The target is a Streptomyces serine/threonine protein kinase: MGWRLNATVGAAIITVAGTVGTAFINGWFGMHKTDDKPQSTQSCAFPAVRLDAPSQVGGTFETTAKLMCPPPTGTKYYLISQMDGVGKKGTEHPVYCPRDPIGPEAEKKTYTSERDVHTSPVGSTRSLYYLTVNDDQEQKLLANLHGDCAWSLPAGAGKVSNTVEVERGWQ

The starting binder is a nanobody, numbered sequentially along its chain: QVQLQESGGGLVQPGGSLRLSCAASGSISNIYMAGWYRQAPGKQREPVAISRIRRKTKYAEPVKGRFTISRDNAQNKVYLQMNSLKPEDTAVYYCWLFDGETLRYSWGQGTQVTVSS

Predicted starting complex, target first:
Amino acid sequence: MGWRLNATVGAAIITVAGTVGTAFINGWFGMHKTDDKPQSTQSCAFPAVRLDAPSQVGGTFETTAKLMCPPPTGTKYYLISQMDGVGKKGTEHPVYCPRDPIGPEAEKKTYTSERDVHTSPVGSTRSLYYLTVNDDQEQKLLANLHGDCAWSLPAGAGKVSNTVEVERGWQ
Amino acid sequence: QVQLQESGGGLVQPGGSLRLSCAASGSISNIYMAGWYRQAPGKQREPVAISRIRRKTKYAEPVKGRFTISRDNAQNKVYLQMNSLKPEDTAVYYCWLFDGETLRYSWGQGTQVTVSS
């Protein structure tokens, strides 16, 4: 599906509002559909997603993803939780736990994900970020899960957000 | 499957020292994190010390400077050296390990520490 999303930015749009002086708000606007800014046909400056999360958390917390660009057609953004140092001593490796995909039909600019870390040790840390995958990469990622997490990411999949490190706090 | 056994608890006078030991049985090759909790009578369980791979050890504020957690990964043991003990340190002390290979917790049955004149 070719996708289009919206939203803006910098958009003046929002301002819609306020508004005179925005260049001709042609009759198309005001509404809409949206032939407006969500198009991410290409040149999307990094990061395509701004990810925010608390650096210290209790048992549950929320992440917030602000889409600066929607996923390109044929791709999705996955929230990855990465934990390093897993596995046998001497052959440690990361694990990558994908969640909450955002597809090209995304219409919102902001997405939240609630995370529950009650089962993680107090003091443990994880790195969170968004990964972009096409259909083939998505299939490989999901087929290689060991439970909820993979031991490797599909080749060519790229990070599209900042990284946030989250620690399960003492409190 | 890993089982934990604490030892080294007992009765000690204020100002004294004890060294708690926690031995893991079974196959564990990667002690990702380890720590000690304590529970005094009538109180909720509280963390005491946490040893973390590749990150600084954490201590609860009341025990900073008096308690030291350490571990022997070759023998799968975790220790808590407790110095300058006070009556308020009286509690059952529980060790726990988080296995980096299986991503599972194990914890023990606890050992009693009593600080009393």

All structures and changes in binding described here are computed, not measured.

## Step 1: Y32D and F98T

How do the binder replacements Y32D and F98T change affinity for the target? They are predicted to lower it sharply. In the starting design, Tyr32 rests against target Met83 and Gly85 and hydrogen-bonds to the Asp84 backbone, while binder Phe98 meets target Pro121.

The variant cannot be placed reliably on the target. Losing two aromatic rings plausibly removes much of the fitting surface. The template, meaning the best design so far, remains the starting sequence.

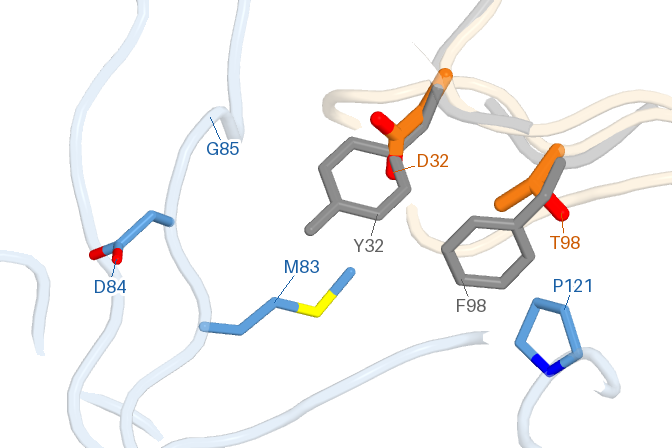
Y32D and F98T overlaid on the template's pose near target Met83, Asp84, Gly85 and Pro121, with old side chains gray, new ones orange and target residues blue. The close-ups each come from a single predicted structure, whose polar contacts are dashed; only those that persist from model to model count as bonds in the text.

## Step 2: M33A and Y105D

Is the variant with M33A and Y105D a weaker or stronger partner for the target? Weaker, the prediction suggests. Binder Met33 lies across target Pro121, Gly123 and Ser124, and binder Tyr105 leans on the same proline.

Neither Ala33 nor Asp105 keeps a lasting contact. Alanine is probably too short to span that patch, although either replacement could account for the decline. Both are dropped.

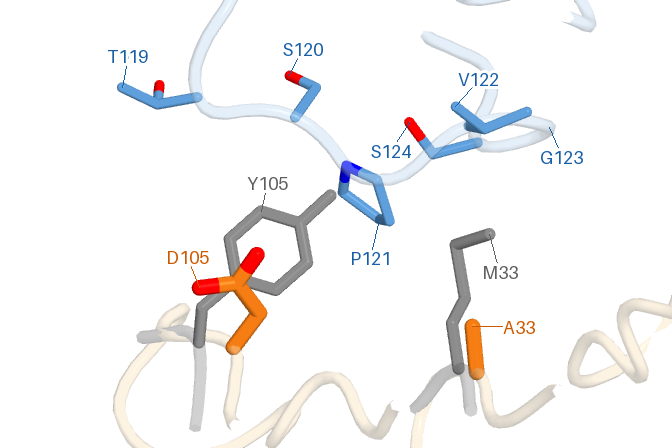
M33A and Y105D beside the target stretch from Thr119 to Ser124.

## Step 3: N30R and E101D

With N30R and E101D, is binding better, worse or the same as the template's? Far worse, as modelled. Binder Asn30 hydrogen-bonds to the backbone of target Gly85 and Gly87, and binder Glu101 sits against target Gly87 and Lys88.

No dependable arrangement emerges for the variant. Arginine may be too long for asparagine's bonds and brings positive charge toward a lysine-bearing loop, while aspartate keeps glutamate's charge with less reach. The template stays.

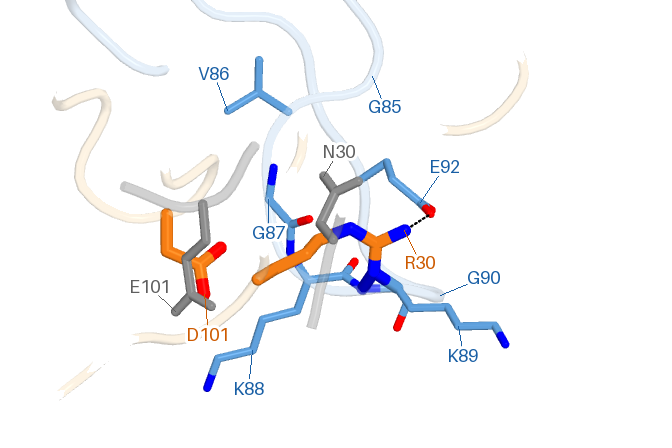
N30R and E101D near target Gly85, Gly87, Lys88, Lys89 and Glu92.

## Step 4: S29F and G100T

What do S29F and G100T do to affinity? They are expected to reduce it greatly. Binder Ser29 only grazes target Lys88 and Lys89, whereas binder Gly100 forms a main-chain hydrogen bond with the backbone of target Gly87.

That bond brings the chains close, so a branched threonine might crowd them. With the variant's position unresolved, however, the bulky Phe29 cannot be ruled out. Neither is kept.

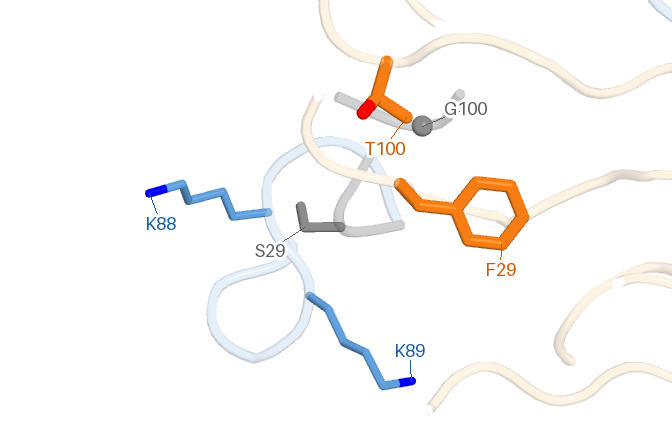
S29F and G100T superimposed on the template's pose, with target Lys88 and Lys89.

## Step 5: R52K and G100S

Do R52K and G100S make a weaker or stronger partner? Much weaker, by prediction. Binder Arg52 touches target Gly123, hydrogen-bonds to its backbone and forms a salt bridge with target Glu167. Binder Gly100 supplies the backbone bond to target Gly87.

Lysine retains the charge but lacks arginine's broad, forked tip, which may be needed to engage both partners. Serine adds a hydroxyl where room may be limited. The modelled complex is too uncertain to check either idea, and the pair is set aside.

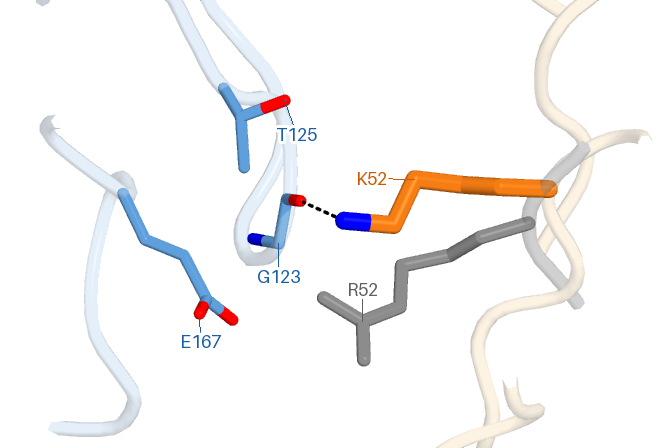
R52K with target Gly123, Thr125 and Glu167.

## Step 6: F98N and E101Q

Is the variant carrying F98N and E101Q better, worse or level with the template? Its computed binding is far worse. The binder gives up the Phe98 ring against target Pro121 and the Glu101 charge beside target Lys88.

Where the new side chains settle is unclear. Aromatic faces generally pair well with proline rings, so a small polar asparagine is probably a poor substitute, and neutral glutamine may attract the lysine less. The template is unchanged.

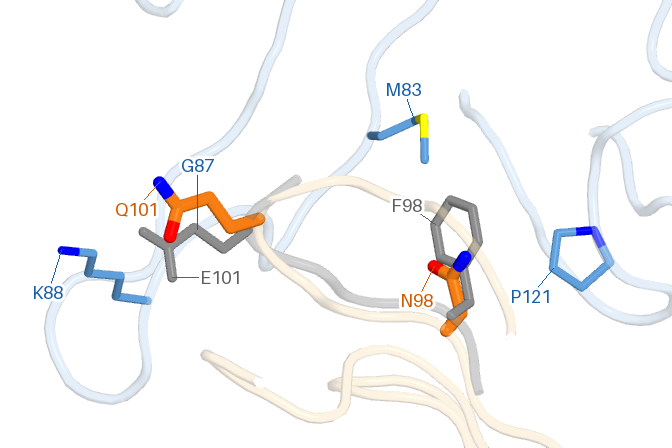
F98N and E101Q among target Met83, Gly87, Lys88 and Pro121.

## Step 7: M33Q and E101D

How does affinity respond to M33Q and E101D? It is predicted to fall steeply. Glutamine is about as long as binder Met33, but would present a polar amide to the patch around target Pro121. Aspartate shortens the binder's reach toward target Gly87 and Lys88.

The variant finds no well-defined position and is discarded. E101D also features in the loss at step 3, which raises suspicion without isolating its effect.

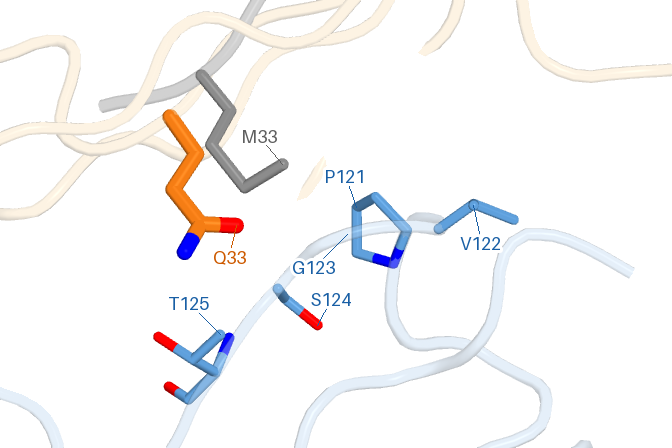
M33Q alongside target Pro121 through Thr125.

## Step 8: R52S and F98I

Is the nanobody a weaker or stronger partner with R52S and F98I? Far weaker, it appears from the model. Serine has neither the length nor the charge that links binder Arg52 to target Gly123 and Glu167. Isoleucine remains hydrophobic but lacks the flat face that binder Phe98 offers target Pro121.

These are chemical inferences, since the variant's contacts cannot be read with confidence. Neither replacement goes forward.

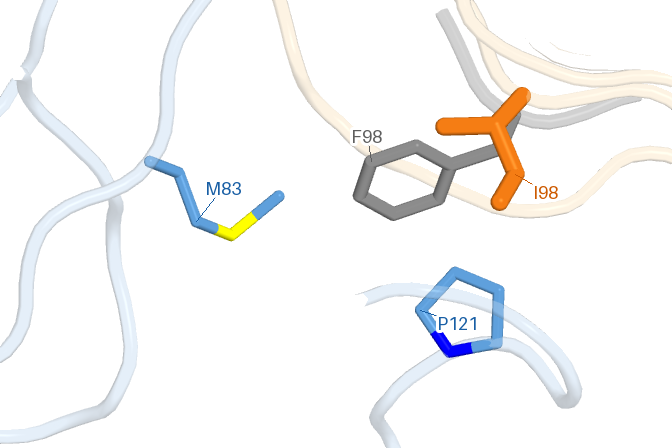
F98I near target Met83 and Pro121.

## Step 9: S29Y and M33L

Do S29Y and M33L leave binding better, worse or the same? Worse, in the prediction. Tyrosine adds bulk where binder Ser29 merely brushes target Lys88 and Lys89. Leucine puts a branched chain where the flexible binder Met33 follows target Pro121, Gly123 and Ser124.

Shape may therefore matter at position 33 as well as hydrophobicity, though there is no trustworthy placement and Tyr29 may contribute. The template stands.

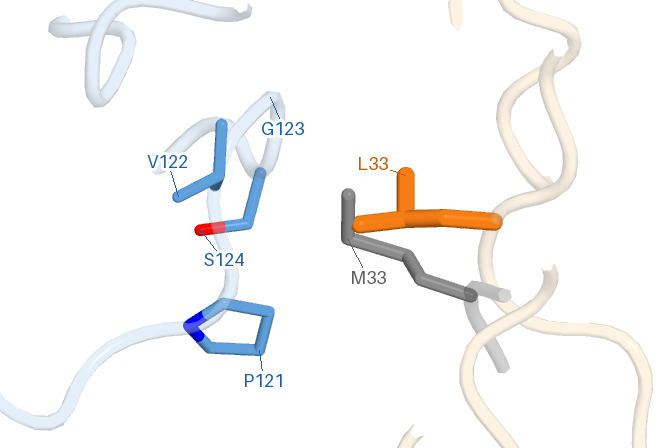
M33L with target Pro121, Val122, Gly123 and Ser124.

## Step 10: I50R and Y105G

How do I50R and Y105G alter affinity? The computed effect is a large drop. Binder Ile50 nestles against target Val122 and Trp170, and binder Tyr105 touches target Pro121.

Arginine would bring a long, charged side chain into a nonpolar contact, which is usually costly, while glycine removes the tyrosine ring and may loosen its loop. No clear binding geometry results, and both are rejected.

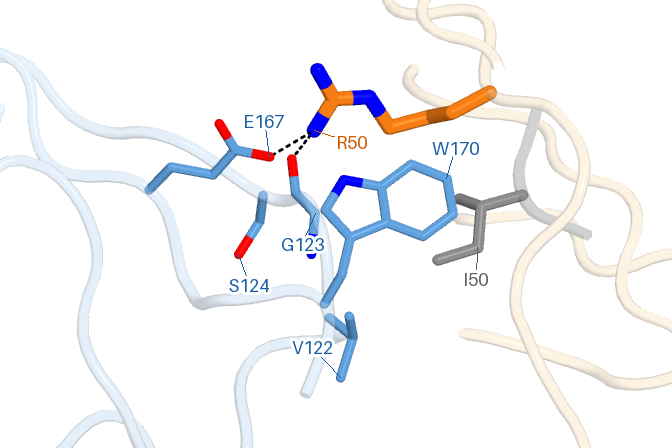
I50R near target Val122, Gly123, Glu167 and Trp170.

## Step 11: N30T and Y32M

Does the pair N30T and Y32M give a weaker or stronger partner? A much weaker one is predicted. Both original binder residues hydrogen-bond to the target's backbone, Asn30 at Gly85 and Gly87, and Tyr32 at Asp84.

Threonine's polar group has less reach, and methionine has no hydroxyl to donate, so this edge may lose its anchors. The variant's orientation is uncertain, and the template is retained.

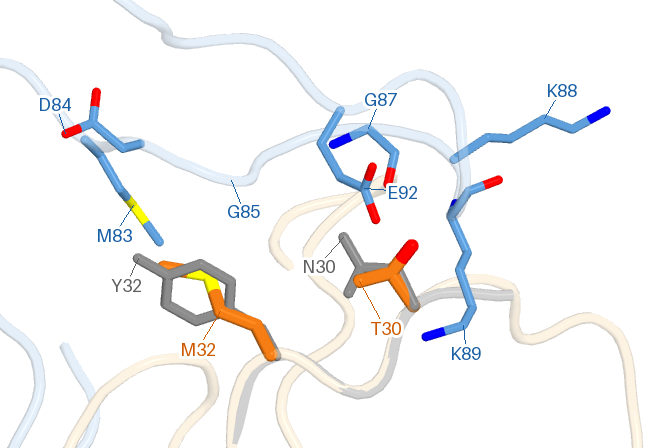
N30T and Y32M laid onto the template's pose beside target Met83, Asp84, Gly85 and Gly87.

## Step 12: G100A and Y105H

Is the variant with G100A and Y105H better, worse or the same at binding the target? Better, according to the prediction. Binder Ala100 preserves the backbone bond with target Gly87, so a methyl group seems to fit. Binder His105 still meets target Pro121 and adds a hydrogen bond to the Thr119 backbone.

Meanwhile, binder Asn30 trades its bond to target Gly85 for one to Glu92 and gains contact with Lys88. The benefit could come from either replacement or from this rearrangement. Both enter the template.

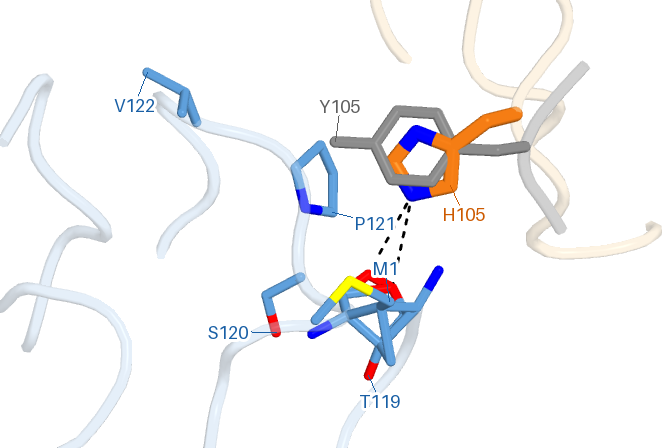
Y105H with target Met1 and Thr119 through Val122.

## Step 13: I53Y and H105E

What happens to affinity with I53Y and H105E? It is predicted to rise. Binder Ile53 has no consistent contact, but Tyr53 reaches target Asp84 and Gly85, the stretch already held by binder Tyr32. Glycine leaves the backbone exposed, which can suit a flat ring.

Binder Glu105 loses histidine's contacts with target Thr119 and Pro121, and binder Arg55 stops resting on target Thr125. The new ring plausibly outweighs these losses, although it is not tested alone. The template takes both replacements.

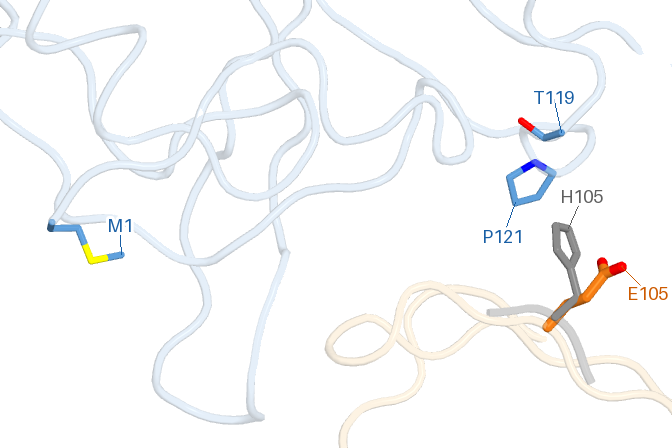
H105E near target Met1, Thr119 and Pro121.

## Step 14: Y32W and R52L

Is the Y32W and R52L variant a weaker or stronger partner than this template? Far weaker, as computed. Tryptophan is larger than binder Tyr32 and may be unable to reproduce its bond to the backbone of target Asp84. Leucine cannot make binder Arg52's polar links to target Gly123 and Glu167.

The model settles on no convincing complex, and either change could be responsible. Neither is adopted.

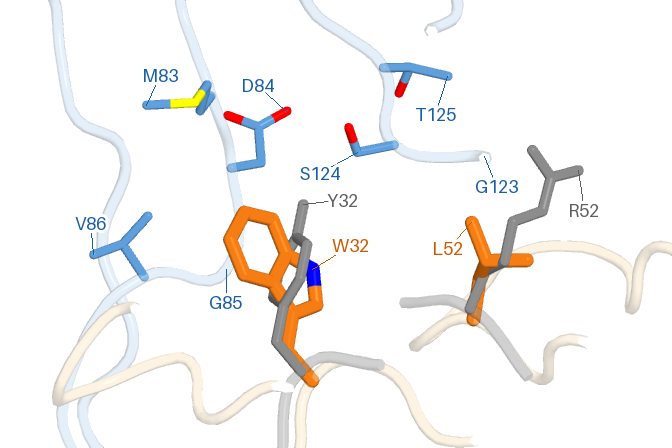
Y32W and R52L with target Met83 through Val86 and Gly123 through Thr125.

## Step 15: Y53H and K58Y

Is binding better, worse or unchanged after Y53H and K58Y? Worse, by the model's estimate. The smaller His53 only skims target Asp84 and Gly85. Binder Tyr58 stays against target Trp170 but forfeits lysine's salt bridge with Glu167.

Binder Arg52 shifts its packing from target Gly123 to Trp170, while binder Tyr32 and Arg55 pick up target Pro121 and Thr125, respectively. These additions apparently fail to compensate, so Tyr53 and Lys58 stay.

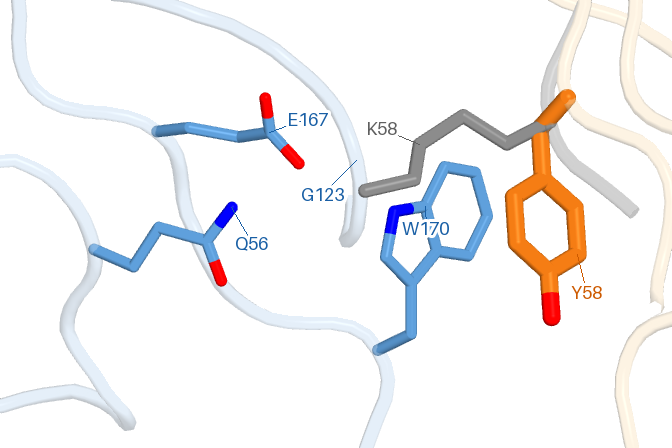
K58Y among target Gln56, Gly123, Glu167 and Trp170.

## Step 16: Y32F and Y53D

How do Y32F and Y53D affect affinity? They are expected to cut it severely. Lacking tyrosine's hydroxyl, binder Phe32 makes no hydrogen bond to target Asp84, leaves Met83 and has only glancing contact with Asp84 and Gly85. Binder Asp53 disengages, perhaps repelled by target Asp84.

Binder Arg55 regains its packing on target Thr125, but that seems little recompense for losing both tyrosines' contacts. The template keeps them.

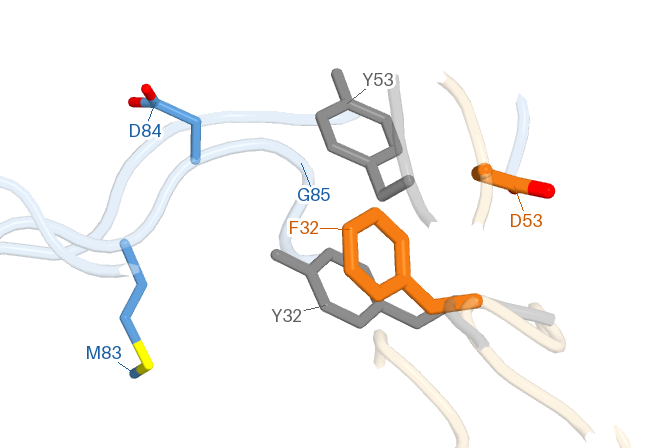
Y32F and Y53D facing target Met83, Asp84 and Gly85.

## Step 17: F98I and A100M

Do F98I and A100M produce a weaker or stronger partner? Much weaker, the calculation indicates. Binder Ile98 still touches target Pro121, and Met100 keeps the backbone bond to target Gly87 while reaching Gly85 and Val86. Binder Leu103 also gains target Met83.

However, binder Tyr32 loses its bond to target Asp84 and its contact with Gly85, and binder Asn30 loses its bond to target Glu92. Methionine may be gaining surface by displacing more valuable neighbours. The pair is discarded.

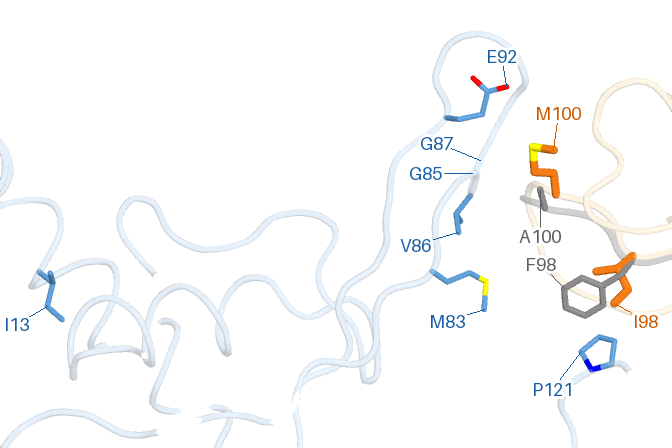
F98I and A100M near target Met83, Gly85, Val86, Gly87, Glu92 and Pro121.

## Step 18: S29K and I50T

Is the S29K and I50T variant better, worse or the same as the template? Its predicted binding is far worse. Lysine at binder position 29 would put positive charge near target Lys88 and Lys89. Threonine would offer target Val122 and Trp170 less nonpolar surface than binder Ile50 does.

Both explanations remain tentative because the variant cannot be positioned with confidence. The template holds.

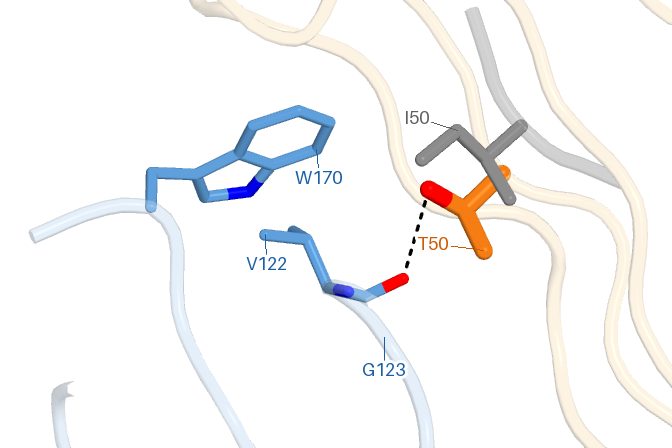
I50T beside target Val122, Gly123 and Trp170.

## What this target wants from a binder

The best design overall comes from step 13 and differs from the start by I53Y, G100A and Y105E. It is predicted to bind far better than the start, with moderate confidence in its modelled interface.

Its sequence is: QVQLQESGGGLVQPGGSLRLSCAASGSISNIYMAGWYRQAPGKQREPVAISRYRRKTKYAEPVKGRFTISRDNAQNKVYLQMNSLKPEDTAVYYCWLFDAETLRESWGQGTQVTVSS

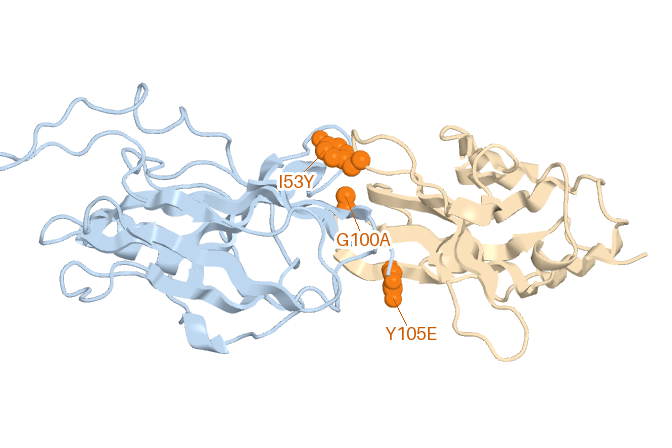
The final complex, with the target pale blue, the binder pale orange and the side chains changed by I53Y, G100A and Y105E as orange spheres.

Because replacements come in pairs, preferences at single positions are inferences. Along the target's strand and loop from Met83 to Glu92, the predictions favor backbone hydrogen bonds and flat rings: binder Asn30, tyrosines at 32 and 53, and a small alanine at 100, with Glu101 beside target Lys88.

Around target Pro121, they favor the binder's flexible Met33 and aromatic Phe98, accompanied by the untested Trp96, while contact from position 105 appears dispensable. Target Val122 and Trp170 suit the hydrophobic binder Ile50, with framework Pro47 and Ala60 also meeting the tryptophan. The target's acidic residues pair with positive binder side chains, Glu167 with Arg52 and Lys58, and Glu165 with Arg55.

The predictions disfavor variants that replace binder Tyr32 or Arg52, even with similar residues, make position 50 polar, remove the ring at 98, or enlarge position 100 beyond alanine. They favor adding contact where the anchors already holding the target stay engaged.